Q: The target is flagellar protein FliS from Thermoleophilia: MHADPRPHVVETARPDELVLLLFGGAVRFGREAVMAFEAGDRDRGLARIARVRAILHELDDKLDRKAGTIGRHLGAIYDYLLRRLDPDSVTAEGTREVISDIETLAETWSVLVERRDAELAEA

The starting nanobody, numbered sequentially, is: QVQLQESGGGLVQPGGSLRLSCAASGDIIKFFFSGWYRQSPGKQRELVATILLHNIKFHVYSVKGRFTISRENAKNAWYLQMNSLKPEDTGVYYCHAILNETGSSWGQGTQVTVSS

The two are predicted to dock like this:
């Protein structure tokens, strides 16, 4: 299916770029899950959901969760998304909503990195 | 630095409701996260709810279904609607904003007391 994005980019990716690649992978696996669910293939859909969940756990494992940090807020988002992807109850529509949320995270992360880079360049 | 000011705290009976407001001194449309924390007596400050820049809303499981966070960019404010309040919701509530990767701001806190 789709390749795990991590192995082919690890040596050259900045940490910020790796996060975006992981978000991209989650979106792609999520879309595959939706297609499988809508085709009536729940087993395949859940296999794709397991990939999305693994990516969210990977992202979660990298966080500094101290109160007031961006990591604490991101962790709350990942916990919420993981609950919405519970294999016992997940649906195509719920997955579609999670995909939209991850796309928003990716956009927000890109804006955050761009602002930081601009601030550092001006210093 | 952006200044944040909470309002709307107070004393309420169990089952009651309160609406907390956070007013910001700057344009909040650029805030990456706008959120609420609470600190109960003898405990660490904990995240209650947060809004991401593009309206992704999250609530900690213990308050899910009872509390709703919302944000009004035009008023430079965000809110916490608290329904079905319980004694364990008692604490000081702080609004908190993440402006960029390293920049954040806290309000001074507003007391919420849920007591029969």
């Amino acid at each position: 299916m789709h390749a795990d994005p991590r192995p082919h980019v690890v040596e050259t990716a900045r940490p910020d770029e790796l996060v975006l690649l992981l978000f991209g992978g989650a979106v792609r696996f999520g879309r595959e899950a939706v297609m499988a669910f809508e085709a009536g293939d729940r087993d395949r859909g859940l296999a794709r959901i397991a990939r999305v969940r693994a990516i969210l756990h990977e992202l979660d494992d990298k966080l500094d969760r101290k109160a007031g940090t961006i990591g604490r807020h991101l962790g709350a988002i990942y916990d919420y998304l993981l609950r919405r992807l519970d294999p016992d109850s997940v649906t195509a529509e719920g997955t579609r909503e999670v995909i939209s949320d991850i796309e928003t995270l990716a956009e927000t992360w890109s804006v955050l990195v761009e602002r930081r880079d601009a601030e550092l360049a001006e210093a | 630095q952006v200044q944040l000011q909470e309002s709307g705290g107070g004393l309420v009976q169990p089952g009651g409701s309160l609406r907390l407001s956070c007013a910001a001194s700057g344009d909040i449309i650029k805030f990456f996260f706008s959120g609420w924390y609470r600190q109960s007596p003898g405990k660490q400050r904990e995240l209650v709810a947060t809004i991401l820049l593009h309206n992704i809303k999250f609530h900690v499981y213990s308050v899910k279904g009872r509390f709703t966070i919302s944000r009004e960019n035009a008023k430079n404010a965000w809110y916490l609607q608290m329904n079905s309040l319980k004694p364990e919701d008692t604490g000081v509530y702080y609004c908190h904003a993440i402006l960029n990767e390293t920049g954040s701001s806290w309000g001074q806190g507003t007391q919420v007391t849920v007591s029969s």

A: Every binding outcome here is computed from predicted structures, and nothing is measured.

Q: Binder F32 touches target T108, V111, L112 and R115, while binder F58 meets target I77 and Y80. Does F32Y/F58E make the binder less sticky?

A: Yes, far less in the prediction, with no reliable pose. Putting a charge against a hydrophobic patch may contribute.

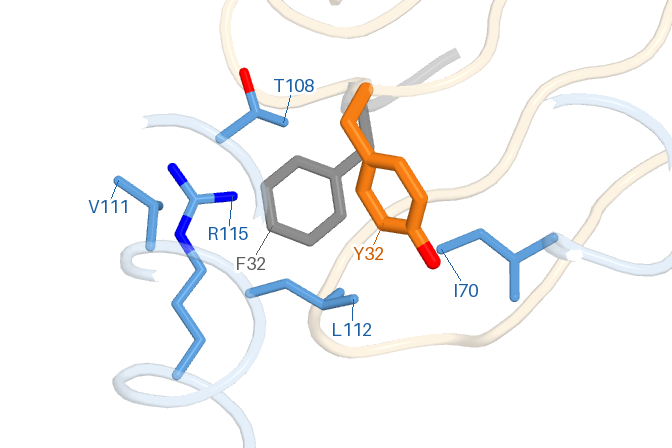
F32Y near target L112 and R115, with the old side chain gray, the new orange and target residues blue. Throughout, dashed lines are the polar contacts of just the one model drawn; the description keeps to bonds found in a majority of the models.

Q: Binder H54 grazes target T104 and T108; binder E101 touches target L112 and salt-bridges to R116. What does H54N/E101F do to affinity?

A: It raises predicted affinity, giving a new working design. N54 has no stable contact, but F101 lies against target W109, L112, V113 and R116. Covering this largely hydrophobic patch plausibly outweighs the lost salt bridge, though neither mutation is tested alone.

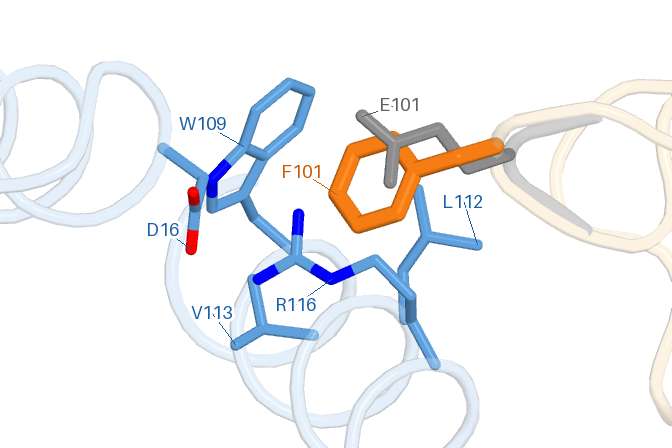
E101F with target W109, L112, V113 and R116.

Q: Would F32A/L53F bind weaker or stronger? It removes the ring beside target V111 and L112 and replaces a leucine touching target T108.

A: Weaker, by prediction. A32 keeps only target L112, F53 reaches target V111 and R115, and the binder shifts. The shift costs binder Y37 its hydrogen bond to target G68, which may contribute.

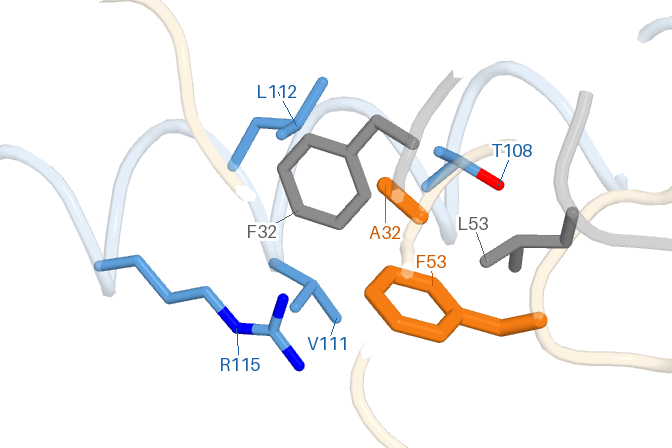
F32A/L53F with target T108, V111, L112 and R115.

Q: Binder L53 rests on target T108, and binder S104 brushes target G68. Does L53F/S104P change the hold?

A: Yes, the modelled hold is far weaker, with no dependable pose. Proline may distort the binder's CDR3 loop, or the ring may fit poorly.

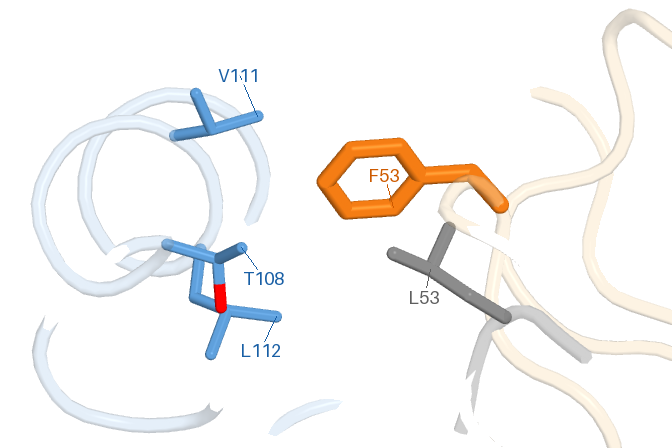
L53F with target T108, V111 and L112.

Q: Binder I98 sits against target I70 and H73, while binder L99 skims target L112 and R115. Is I98Q/L99K likely to strengthen binding?

A: No, predicted binding weakens greatly. The pose shifts, and Q98 loses target H73, although K99 makes a backbone hydrogen bond to target R115. Polar glutamine may replace isoleucine's packing poorly.

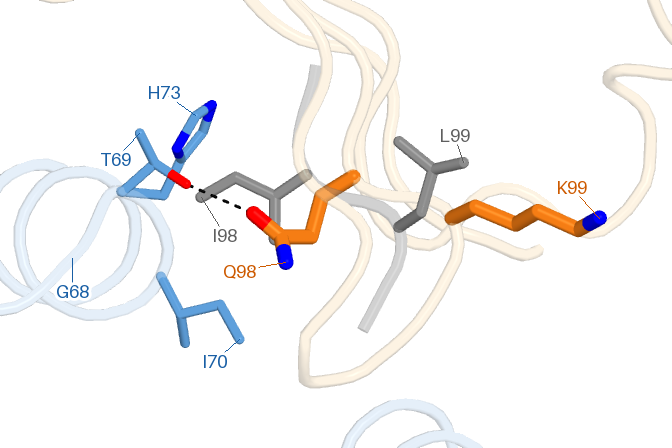
I98Q/L99K with target I70 and H73.

Q: Binder G35 lightly touches target H73, and binder I56 contacts target D101 and T104. Is G35L/I56G less sticky?

A: Yes, much less, as modelled. L35 adds little contact, G56 only grazes target T104, and the binder moves. Removing the side chain at 56 probably takes away support.

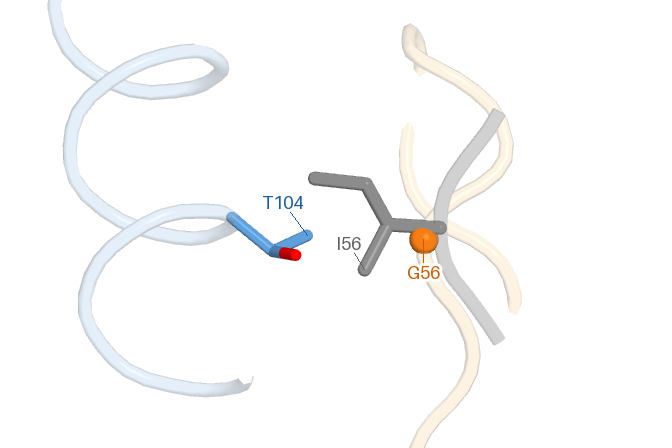
I56G with target T104.

Q: Binder F58 covers target A76, I77 and Y80, binder H59 brushes target R83, and binder I98 meets target I70 and H73. What does F58Y/H59Y/I98M do to affinity?

A: It sharply lowers predicted affinity. No trustworthy pose emerges, so contacts cannot identify the cause.

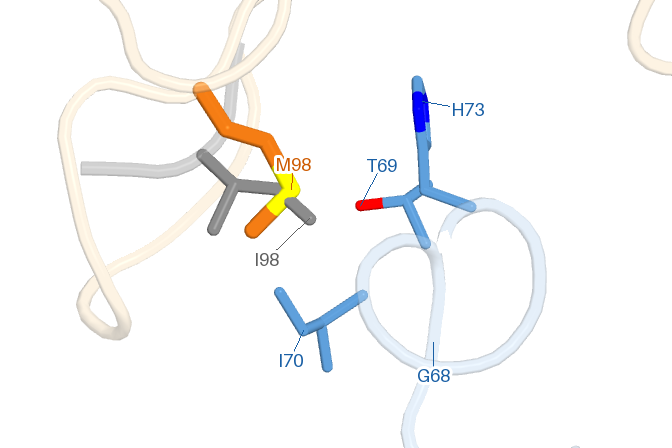
I98M with target I70 and H73.

Q: Would I56H/F58I bind weaker or stronger? The old isoleucine touches target D101 and T104, the phenylalanine target A76, I77 and Y80.

A: Far stronger, by prediction, and it becomes the working design. In a shifted pose, H56 touches target S100 and hydrogen-bonds to D101 and T104, while I58 meets target Y80 and D101. Histidine seems to suit this polar patch, and the smaller residue at 58 may help it settle there.

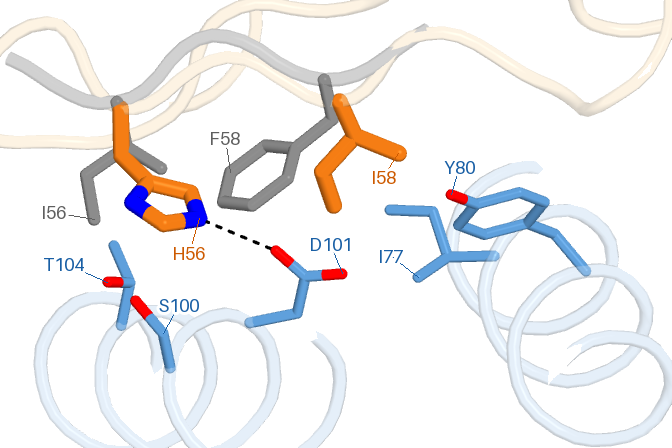
I56H/F58I with target Y80, S100, D101 and T104.

Q: Binder I29 has no stable contact, F32 spans target T108, V111, L112 and R115, and binder L52 meets target T104 and L105. Does I29S/F32A/L52A change the hold?

A: Yes, the predicted hold improves, and all three mutations carry forward. A32 touches only target L112, and A52 grazes target T104 and T108. Binder K30, F33 and N54 gain contacts with target R115, L74 and E107, respectively. Smaller side chains may let neighbours approach, though F32A's earlier setback alongside L53F suggests context matters.

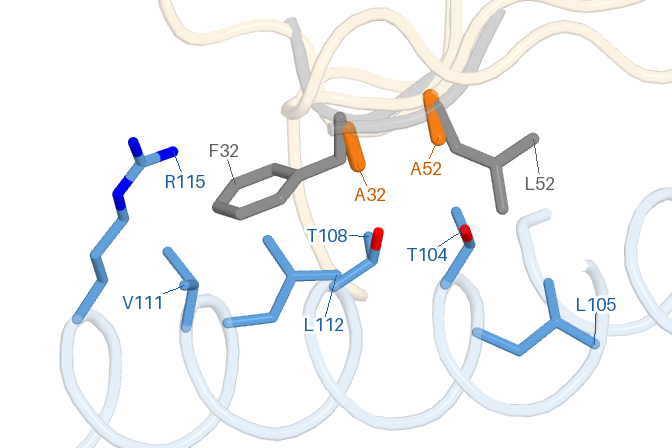
F32A/L52A with target T104, L105, T108 and L112.

Q: Binder L53 now touches target V111, and binder H96 target H73. Is L53E/H96F likely to strengthen binding?

A: No, it is predicted to be about neutral, so the working design stays. E53 salt-bridges to target R115, and F96 keeps target H73. The new charge pair may merely offset lost hydrophobic contact.

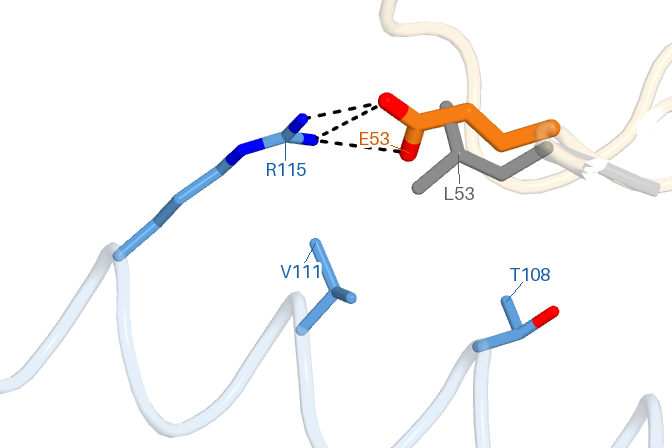
L53E with target T108, V111 and R115.

Q: Binder I58 contacts target I77, Y80 and D101; binder S104 hydrogen-bonds to target G68's backbone. Is I58Y/S104A less sticky?

A: Yes, far less in the model. Y58 reaches target L105 and bonds to D101's backbone but leaves Y80, while A104 loses serine's hydrogen bond. Either loss could matter.

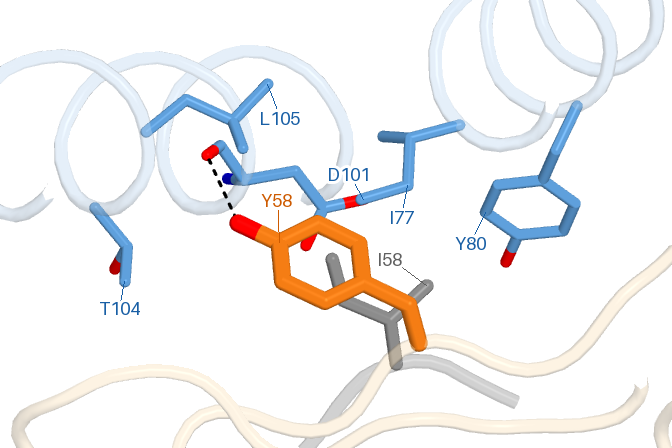
I58Y with target I77, Y80, D101 and L105.

Q: Binder T50 hydrogen-bonds to target H73, and binder I98 lies against target T69, I70 and H73. What does T50K/I98V do to affinity?

A: Computed affinity drops steeply, and the pose is uncertain. A long, charged lysine may crowd target H73, while valine offers less packing surface.

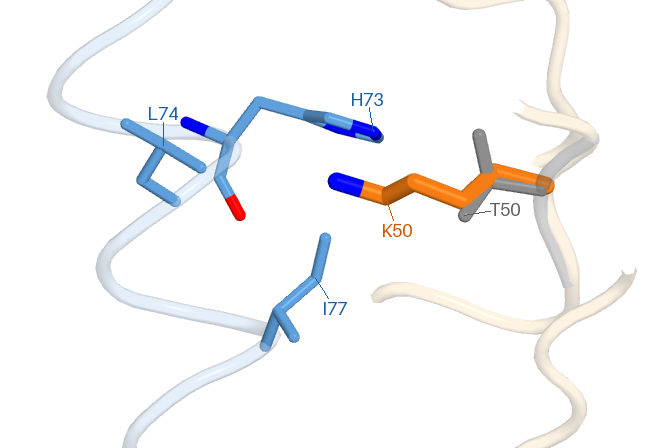
T50K with target H73, L74 and I77.

Q: Binder A32 touches target L112; binder H56 meets target S100 and T104 and hydrogen-bonds to D101. Would A32G/H56F bind weaker or stronger?

A: Much weaker, the prediction says. G32 makes only glancing contacts, and F56 touches target I77, D101 and T104 without the hydrogen bond. Losing that bond may hurt, as may glycine's flexibility.

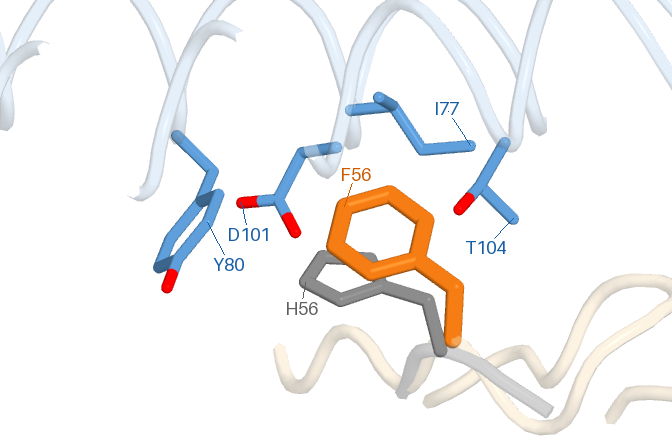
H56F with target I77, D101 and T104.

Q: Binder K57 skims target D101, and binder H96 rests against target H73. Does K57F/H96R change the hold?

A: Yes, the predicted hold is far poorer, with no convincing pose. Arginine may be hard to accommodate beside target H73, though K57F could also contribute.

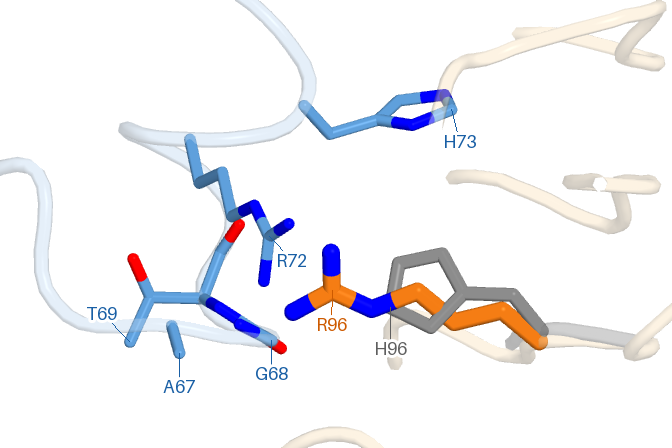
H96R with target G68, R72 and H73.

Q: Binder K30 touches target R115 and makes a backbone hydrogen bond to it; binder N100 brushes target I70 and L112. Is K30R/N100L likely to strengthen binding?

A: No, it is expected to weaken it. Both new residues touch target R115 and the backbone bond survives, but R30 brings its positive charge close to that arginine, suggesting repulsion.

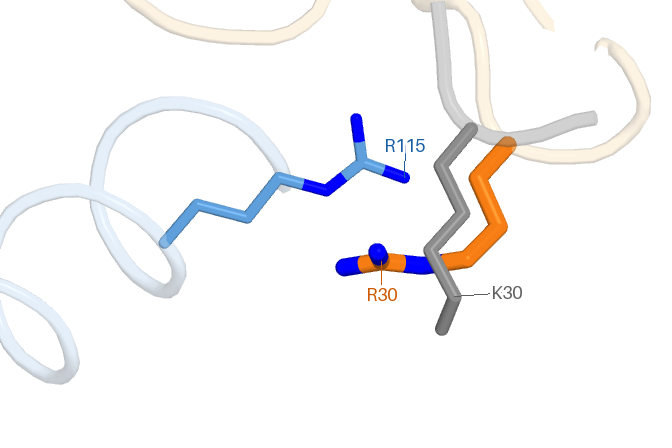
K30R with target R115.

Q: Binder I58 meets target I77, Y80 and D101. Binder L99 and N100 graze target L112, the latter also target I70. Is I58N/L99F/N100H less sticky?

A: Yes, far less, as computed. N58 keeps only target D101, F99 stays peripheral, and H100 touches target R115 and hydrogen-bonds to E119. Lost hydrophobic packing at 58 may outweigh those gains.

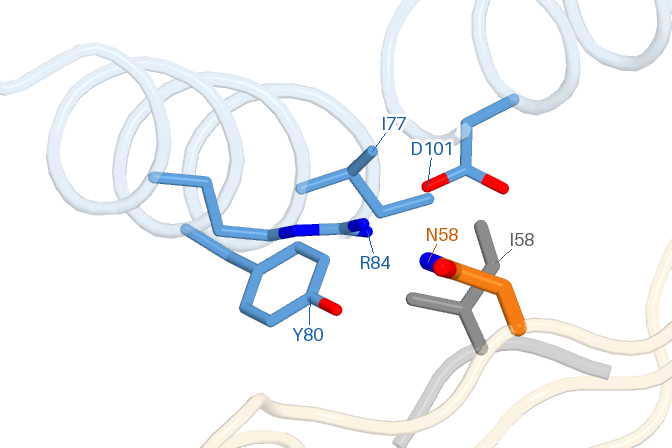
I58N with target I77, Y80 and D101.

Q: Binder A32 touches target L112, binder F33 nestles among target H73, L74, I77, L105 and T108, and binder A52 skims target T104 and T108. What does A32I/F33Y/A52L do to affinity?

A: It lowers predicted affinity. I32 adds target T108, V111 and R115, and L52 meets target T104 and L105, but Y33 loses target L74 and I77. Its hydroxyl may suit that hydrophobic groove poorly, or its larger neighbours may displace it.

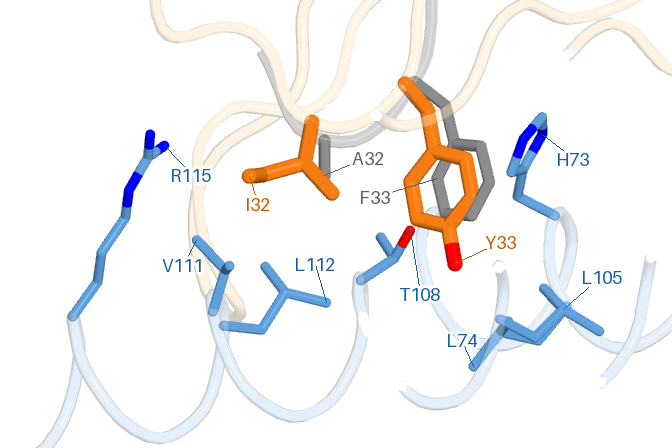
A32I/F33Y with target H73, L74, L105 and L112.

Q: Which design comes out best?

A: The one carrying I29S/F32A/L52A/H54N/I56H/F58I/E101F, which has a confidently modelled interface and is predicted to bind far better than the start: QVQLQESGGGLVQPGGSLRLSCAASGDISKFAFSGWYRQSPGKQRELVATIALNNHKIHVYSVKGRFTISRENAKNAWYLQMNSLKPEDTGVYYCHAILNFTGSSWGQGTQVTVSS

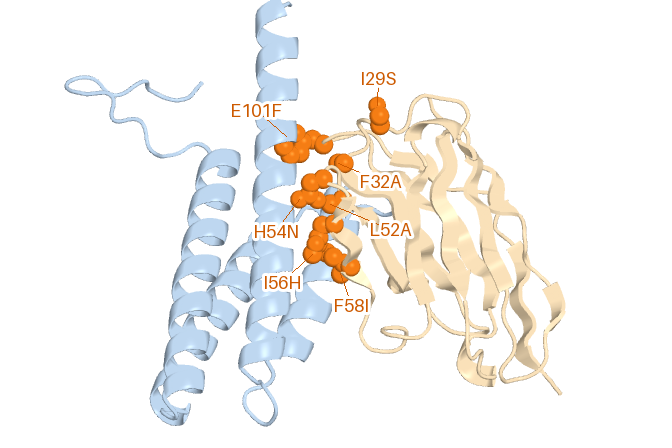
The final complex, with the target pale blue, the binder pale orange and side chains that differ from the start as orange spheres.

Q: What does this target want from a binder?

A: The predictions favor hydrophobic side chains on its helices: binder F33 among target L74, I77 and L105, binder F101 on target W109, L112 and V113, binder I58 on target I77 and Y80, and binder I98 on target I70 and H73. Polar partners complete the fit, with hydrogen bonds from binder H56 to target D101, binder Y37 and T50 to target H73, binder N54 to target E107, and binder S104 to target G68's backbone. Alanines at binder 32 and 52 do well together in this setting.

The predictions disfavor replacing binder I98, putting tyrosine or strongly polar residues at 58, or using glycine or phenylalanine at 56. They also argue against crowding target H73 or R115 with positive charge. Because every variant combines mutations, these preferences for single positions remain inferences.